# A nanobody against a Bacillota protein-tyrosine-phosphatase

We began with a 115-residue nanobody set against the loops and an adjoining helix of a Bacillota protein-tyrosine-phosphatase. Every structure and every effect on binding you will hear about was computed, not measured.

Target: MIKVMFVCHGNICRSPMAEFIMKKLVSDCGLTDEFYIASSATSTEELGNPVYPPARSELAEHSIGCAGKTAVQLRKSDYEKYDYFIGMDTANIRNMNRIF

Starting design: QVQLQESGGGLVQAGGSLRLSCAASGSISNIYMTTWYRQAPGKQREWVATMFKSGTLYYASSVEGRFTLSRDNAKNTVYLQMNSLKPEDTAVYYCNLYQDGEDYWGQGTQVTVSS

Structure prediction before any mutation:
């Protein structure tokens, strides 16, 4: 099983979009049991908020649901739980390195 | 089980102001976010502005600086203050509440801005 964590600043736009797009692609390929896919924030600003409505609408245009996703924080303990951490910009990578 | 009623639309001259209201009734529990959308004739529905439960606000670039969201929790009502209105703001405005994973929509209120 390959475990992937997408990371952005708030976890309401870029990283949830990546998470649900990848979930859709994996499902379409019949590989759901091969992947564990999640997303989280490097900040606390948006914790608990649902996906940003323009991002949710864009996903819906491609028949991709985000299933009640809410923003969660990247935790130091996640370092040992995931195989890949994918940032959406260079600031995400810097902030992720500070957390780990 | 949630009903939304928009009000405050109307006809206004360019440069004028309107204040839209979205009054919620029914089983109001944990409102995660409130959003205004608009739809002009022959166009796709357009996102206008969102208020999260936390109070964080986001606006479409076309309305930022002119439109302001606010909420009166005692009345279960969200307001959209629209200033410096332009003819391109002409549309039916819809309120959306997102609660416990479900979307709730009003029937819309017409805003017409004459040149």
């Amino acid at each position: 099983m390959i475990k992937v964590m997408f990371v952005c600043h708030g976890n309401i736009c870029r990283s949830p979009m990546a998470e649900f797009i990848m979930k859709k692609l994996v499902s379409d390929c019949g590989l759901t049991d091969e992947f564990y896919i999640a997303s989280s924030a490097t900040s606390t600003e948006e914790l608990g908020n649902p996906v940003y409505p323009p991002a949710r609408s864009e996903l819906a245009e491609h028949s991709i649901g985000c299933a009640g996703k809410t923003a969660v924080q990247l935790r130091k303990s996640d370092y040992e739980k995931y195989d890949y951490f994918i940032g959406m910009d260079t600031a995400n990578i810097r902030n992720m390195n500070r957390i780990f | 089980q949630v009903q939304l009623q928009e009000s405050g639309g109307g006809l206004v001259q360019a440069g004028g102001s309107l204040r839209l209201s979205c009054a919620a009734s029914g089983s109001i529990s944990n409102i995660y976010m409130t959003t205004w959308y608009r739809q002009a004739p022959g166009k796709q529905r357009e996102w206008v502005a969102t208020m999260f439960k936390s109070g964080t606000l986001y606006y479409a670039s076309s309305v930022e600086g002119r439109f302001t969201l606010s909420r009166d929790n005692a009345k279960n009502t969200v307001y959209l203050q629209m200033n410096s209105l332009k003819p391109e703001d002409t549309a039916v405005y819809y309120c959306n509440l997102y609660q416990d994973g479900e979307d709730y929509w009003g029937q819309g209120t017409q805003v017409t801005v004459s040149s």

Numbering is sequential along each chain, without an antibody scheme.

The binder gathered around the target's Pro50 and Pro53. From CDR1, Tyr32 rested on the first proline and Met33 on both, while framework Trp47 covered target Tyr52 and Pro54. In CDR2, Thr50 met target Pro53, and Phe52 lay against target Ile12, Asn49 and Pro50. Binder Tyr58 touched target Ile12 and Tyr52 and hydrogen-bonded to Glu46. From CDR3, Tyr98 reached target Pro50 and Arg56, and Asp103 formed a salt bridge with that arginine.

Each variant was made from the best design so far and compared with it. Replacements always refer to the binder.

## 1. Positions 53 and 98

Changing Lys53 to Tyr in CDR2 and Tyr98 to Phe in CDR3 gave a variant that ranked worse. The lysine had grazed target Asn49, whereas the tyrosine found no lasting partner. Phe98 still lay against target Pro50 and Arg56 despite losing the hydroxyl. These small contact changes left the drop unexplained, and the starting design stayed.

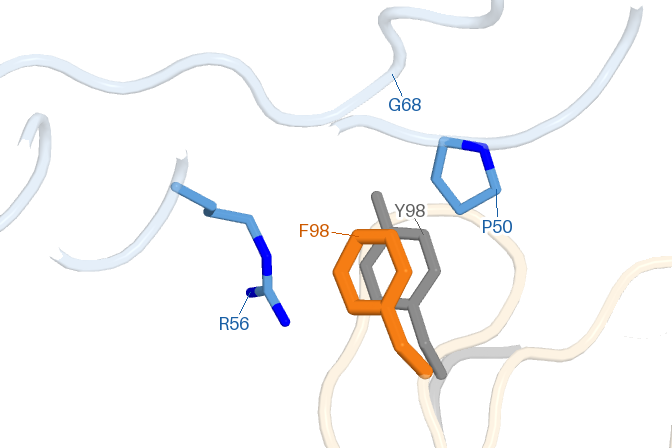
Tyr98 to Phe near target Pro50, Arg56 and Gly68, with the old side chain gray, the new one orange and target residues blue. Dashes in these pictures mark polar contacts in a single prediction; the text counts only contacts that most of the models share.

## 2. Positions 58 and 98

Tyr58 to Pro in CDR2, paired with Tyr98 to Phe, was predicted to bind worse and was set aside. Phe98 kept its neighbors, but the proline held only target Tyr52, giving up Ile12 and the Glu46 hydrogen bond. Binder Ser54 gained hydrogen bonds to target Glu46 and Asn49, and binder Phe52 reached target Tyr52. However, binder Tyr32 and Phe52 both left target Pro50, which may have outweighed those gains.

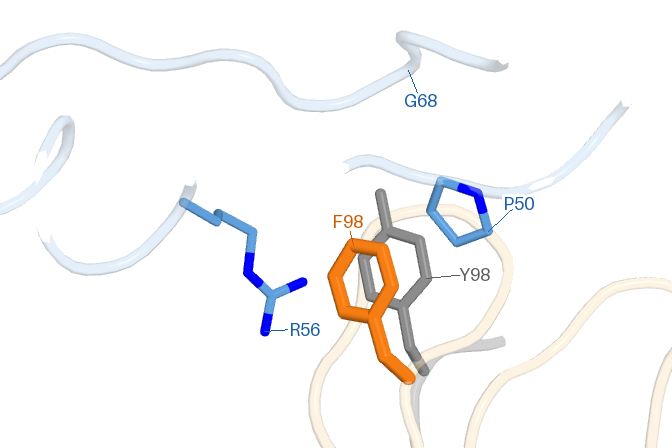
Tyr98 to Phe beside target Pro50, Arg56 and Gly68.

## 3. Positions 52 and 98

With Phe52 to Arg in CDR2 and Tyr98 to Phe, the variant was far less likely to bind, by the model. It could not be placed reliably, and we kept the starting design. A flexible, charged arginine plausibly made a poor substitute for the ring against target Ile12, Asn49 and Pro50, although it was not tested alone.

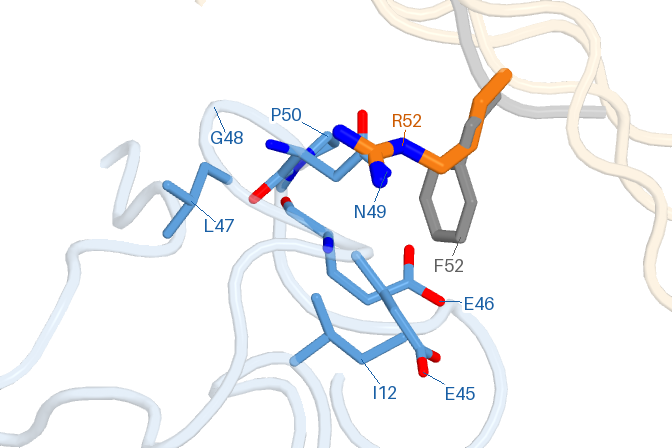
Phe52 to Arg, overlaid on the earlier design's pose, near target Ile12 and Glu45 through Pro50.

## 4. Position 103

The single replacement Asp103 to Tyr in CDR3 ranked far worse and was dropped. The aspartate had paired with target Arg56, and with tyrosine there was no dependable binding arrangement. The cause could have been the lost negative charge, the added bulk, or both.

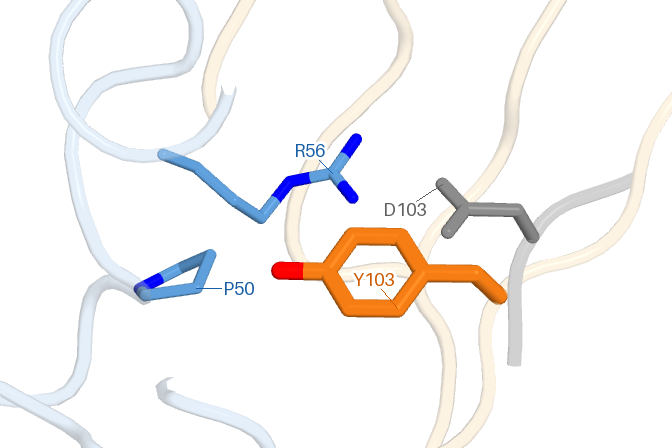
Asp103 to Tyr with target Pro50 and Arg56.

## 5. Positions 32 and 58

Next came Tyr32 to Val in CDR1 and Tyr58 to Phe, together predicted to bind far worse. The model found no convincing placement, so neither was kept. Valine offered less surface for target Pro50, and phenylalanine lacked the hydroxyl for bonding to target Glu46. Either loss might have contributed.

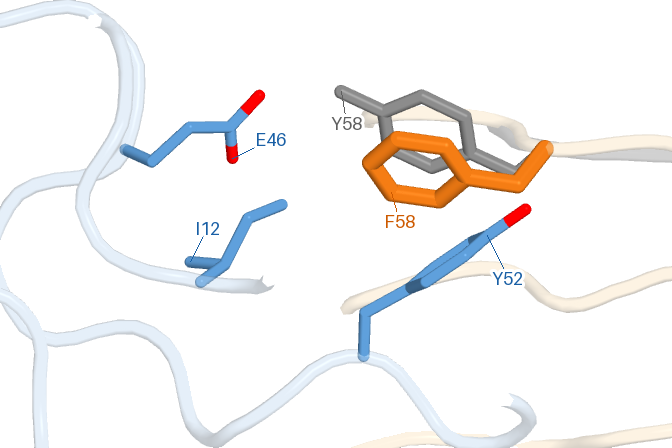
Tyr58 to Phe among target Ile12, Glu46 and Tyr52.

## 6. Positions 32 and 35

Tyr32 to Pro and Thr35 to Gly, both in CDR1, ranked about the same, leaving the starting design in place. Proline took over the contact with target Pro50, suggesting that an aromatic ring was unnecessary here. Glycine lost the threonine's faint touch on target Pro53, while binder Trp47 gained a contact with that proline.

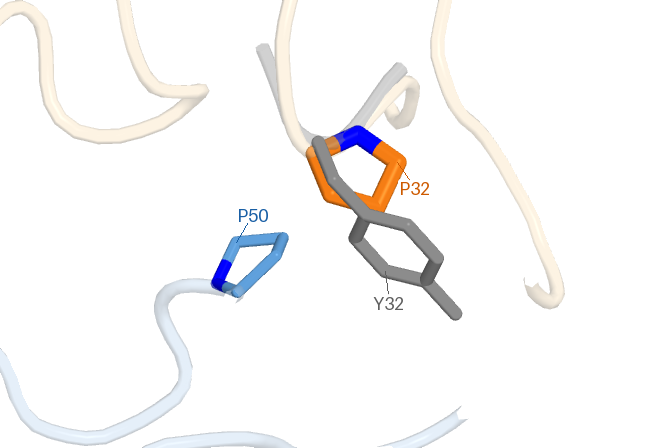
Tyr32 to Pro beside target Pro50.

## 7. Positions 52 and 54

Phe52 to Tyr with Ser54 to Thr, both in CDR2, was predicted to bind better and became the best design so far. The tyrosine preserved the ring's contacts with target Ile12, Asn49 and Pro50, and added hydrogen bonds to the backbone of target Pro50 and Tyr52. Thr54, like the serine, only brushed target Asn49. The added hydroxyl was a plausible explanation, since it could satisfy backbone groups without sacrificing packing, but the two replacements were not separated.

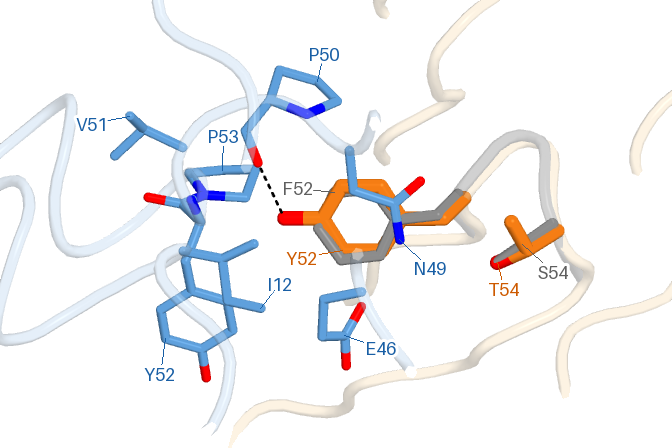
Phe52 to Tyr and Ser54 to Thr near target Ile12, Glu46 and Asn49 through Pro53.

## 8. Positions 33 and 35

Replacing Met33 with Val and Thr35 with Met in CDR1 made binding far less likely, by the model, and neither was retained. The original methionine had spanned target Pro50 and Pro53, with the threonine just reaching Pro53. The variant's position on the target was uncertain. Valine may have been too short to bridge the prolines, or the new methionine too large for its spot.

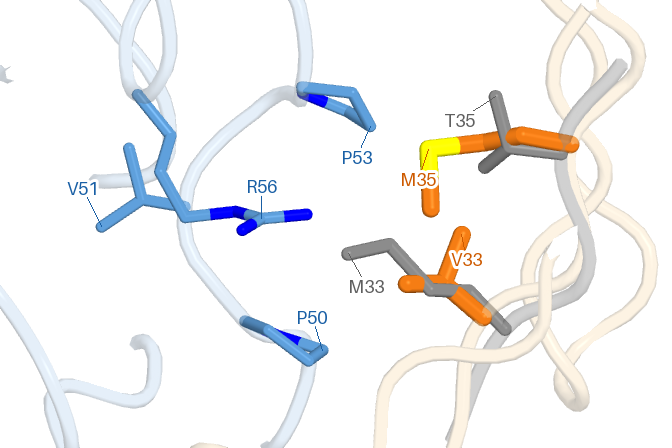
Met33 to Val and Thr35 to Met with target Pro50, Val51, Pro53 and Arg56.

## 9. Positions 32 and 101

The variant combining Tyr32 to Leu in CDR1 and Gly101 to Asp in CDR3 ranked better, and both were carried forward. Leucine maintained the contact with target Pro50, a natural match of nonpolar surfaces. The aspartate lightly touched target Gly68, where the glycine had no consistent partner. Such modest changes did not reveal which replacement helped.

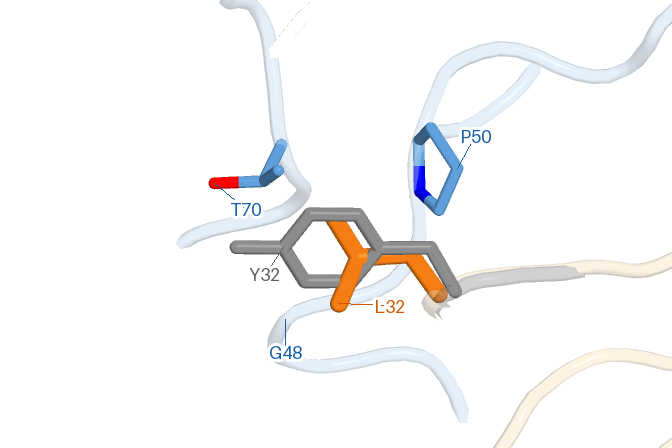
Tyr32 to Leu near target Gly48, Pro50 and Thr70.

## 10. Positions 52 and 54

Taking Tyr52 to Phe and Thr54 to Ser, their starting identities, left predicted binding about the same, so the best design so far stood. Phenylalanine kept the contacts with target Ile12, Asn49 and Pro50 but lost the backbone hydrogen bonds. Thr54 by now hydrogen-bonded to target Asn49, and serine did too. This tempers our reading of variant 7: in this background, the ring seemed to matter more than its hydroxyl.

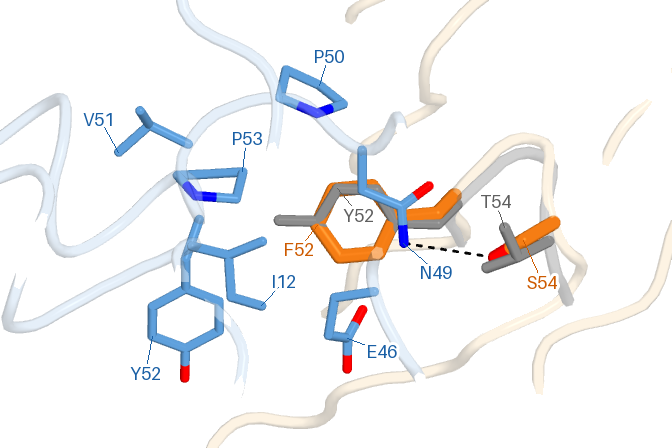
Tyr52 to Phe and Thr54 to Ser near target Ile12, Glu46 and Asn49 through Pro53.

## 11. Positions 50 and 98

Thr50 to Ile in CDR2, alongside Tyr98 to Phe, ranked far worse and was discarded. Isoleucine kept the threonine's contact with target Pro53 and added target Tyr52. Phe98 stayed against target Pro50 and Arg56, and binder Asp101 reached target Ala67. These contacts did not explain the decline, a reminder that touching more of the target need not improve a design.

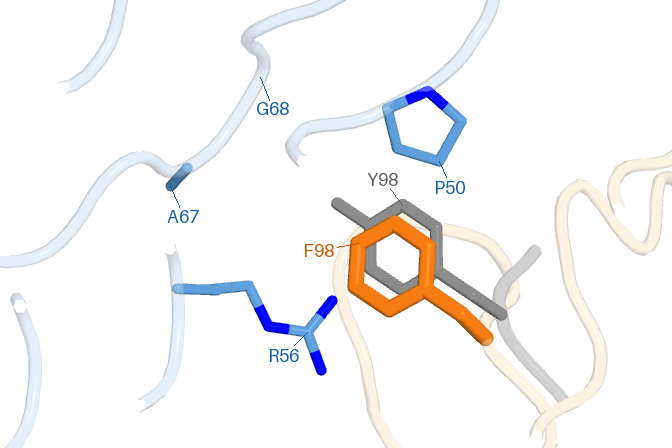
Tyr98 to Phe with target Pro50, Arg56, Ala67 and Gly68.

## 12. Positions 52 and 103

For Tyr52 to Glu with Asp103 to Ser, the prediction was far worse binding. No trustworthy complex emerged, and neither went forward. Glutamate put a negative charge where a ring had met target Ile12 and Pro50, with acidic Glu46 nearby, which probably suited the site poorly. Serine also removed the charge that had paired with target Arg56.

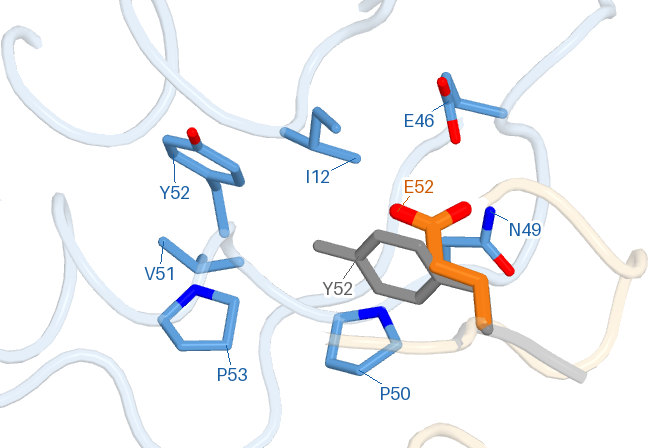
Tyr52 to Glu, overlaid on the earlier design's pose, near target Ile12, Glu46 and Asn49 through Pro53.

## 13. Positions 58 and 103

Tyr58 to His with Asp103 to Ser was about as likely to bind, by the model, and did not displace the best design so far. Histidine retained target Tyr52 and the Glu46 hydrogen bond, though not Ile12. Serine lost the salt bridge, but binder Met33 now touched target Arg56 and binder Tyr98 hydrogen-bonded to it, perhaps compensating. Binder Thr35 also settled against target Pro53.

The salt bridge was therefore dispensable here, hinting that bulk mattered in variant 4 and the glutamate in variant 12.

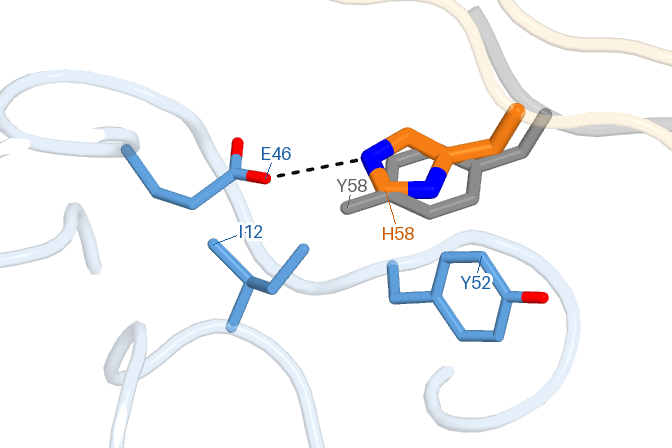
Tyr58 to His among target Ile12, Glu46 and Tyr52.

## 14. Positions 52 and 98

Changing Tyr52 to Thr and Tyr98 to Val ranked far worse, so both tyrosines stayed. Thr52 touched target Asn49 and Pro50 and hydrogen-bonded to the asparagine, but lost Ile12 and the backbone bonds. Val98 kept target Arg56 but not Pro50, and binder Tyr58 also left target Ile12. New contacts from binder Met33, Trp47 and Thr54, to target Arg56, Pro53 and Gly48 respectively, apparently could not make up for two missing rings.

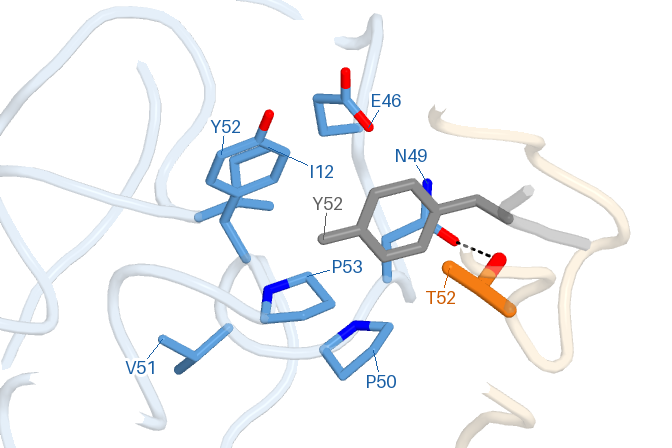
Tyr52 to Thr near target Ile12, Glu46 and Asn49 through Pro53.

## 15. Positions 35 and 52

The model judged Thr35 to Ser with Tyr52 to Val far less likely to bind. It could not position the variant with confidence, and the pair was dropped. Thr35 had only skimmed target Pro53, and even glycine had been tolerated there in variant 6. Suspicion thus fell on valine, probably too small to span target Ile12, Asn49 and Pro50.

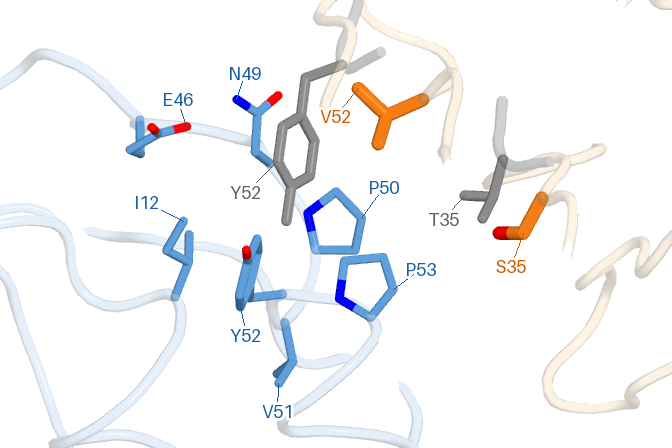
Tyr52 to Val and Thr35 to Ser with target Ile12, Glu46 and Asn49 through Pro53.

## 16. Positions 52 and 56

Tyr52 to Met and Thr56 to Tyr, both in CDR2, were together predicted to bind far worse and were not kept. Methionine reached target Asn49 and Pro50 but missed Ile12 and the backbone hydrogen bonds. Tyr56 leaned on target Glu45, where threonine had lightly touched Glu45, Glu46 and Asn49. A flexible nonpolar chain may have been unable to replace a flat ring, though the added bulk at 56 could also have hurt.

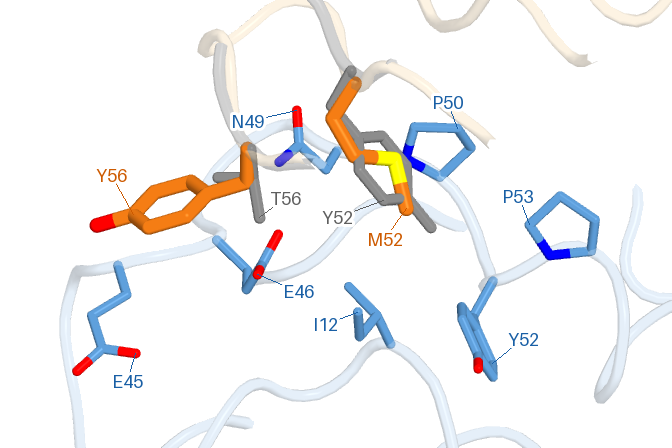
Tyr52 to Met and Thr56 to Tyr near target Ile12, Glu45, Glu46, Asn49, Pro50, Tyr52 and Pro53.

## 17. Position 56

Thr56 to Ser, alone in CDR2, ranked better and became the best design so far. In place of threonine's glancing contacts with target Glu45, Glu46 and Asn49, serine made a hydrogen bond to Glu46. Removing the methyl group may have freed the hydroxyl to face the carboxylate.

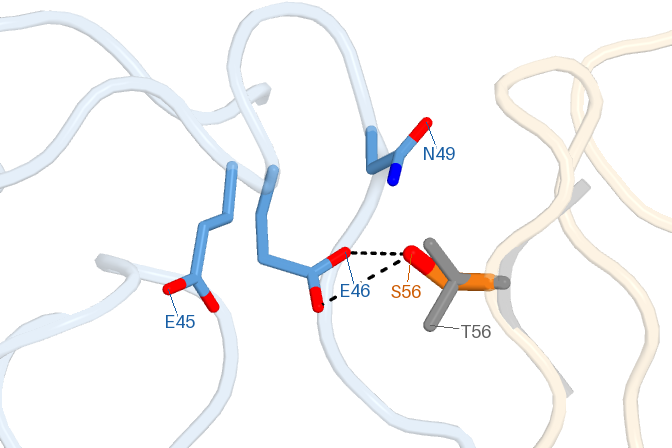
Thr56 to Ser beside target Glu45, Glu46 and Asn49.

## What this target wants from a binder

The best design overall carried Tyr32 to Leu, Phe52 to Tyr, Ser54 to Thr, Thr56 to Ser and Gly101 to Asp. It ranked far better than the start, with a confidently predicted interface.

Final design: QVQLQESGGGLVQAGGSLRLSCAASGSISNILMTTWYRQAPGKQREWVATMYKTGSLYYASSVEGRFTLSRDNAKNTVYLQMNSLKPEDTAVYYCNLYQDDEDYWGQGTQVTVSS

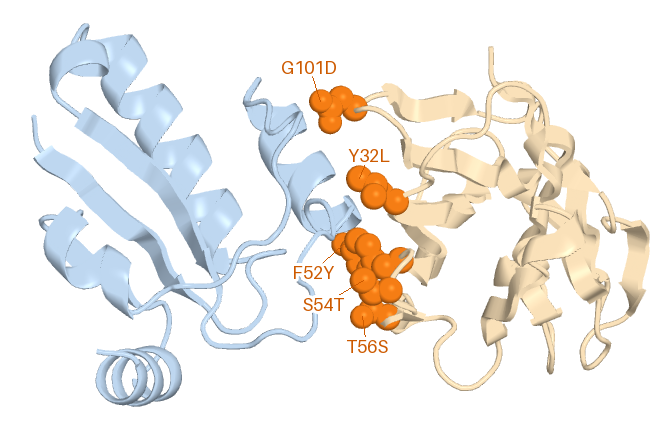
The final complex, target pale blue and binder pale orange, with side chains that differ from the start as orange spheres.

The predictions favored close coverage of the target's prolines. Binder Leu32, Met33 and Tyr98 surrounded target Pro50, while Met33, Thr50 and Trp47 covered target Pro53 and Pro54. At binder position 52, they favored Tyr or Phe, reaching from target Pro50 to Ile12.

Along the polar edge, they favored hydrogen-bonding side chains: Thr or Ser at binder position 54 for target Asn49, Ser at 56 for target Glu46, and a ring able to bond with that glutamate at 58, whether Tyr or His. Binder Asp103 complemented target Arg56, although serine was tolerated in one combination.

The clearest things to avoid were tyrosine at binder position 103 and a charged, small or flexible residue at 52. Every variant that replaced Tyr98 also ranked lower, as did those with Val33 or Ile50. Apart from Tyr103, these replacements always came in pairs, so the predictions favor leaving those positions alone without establishing each one's individual cost.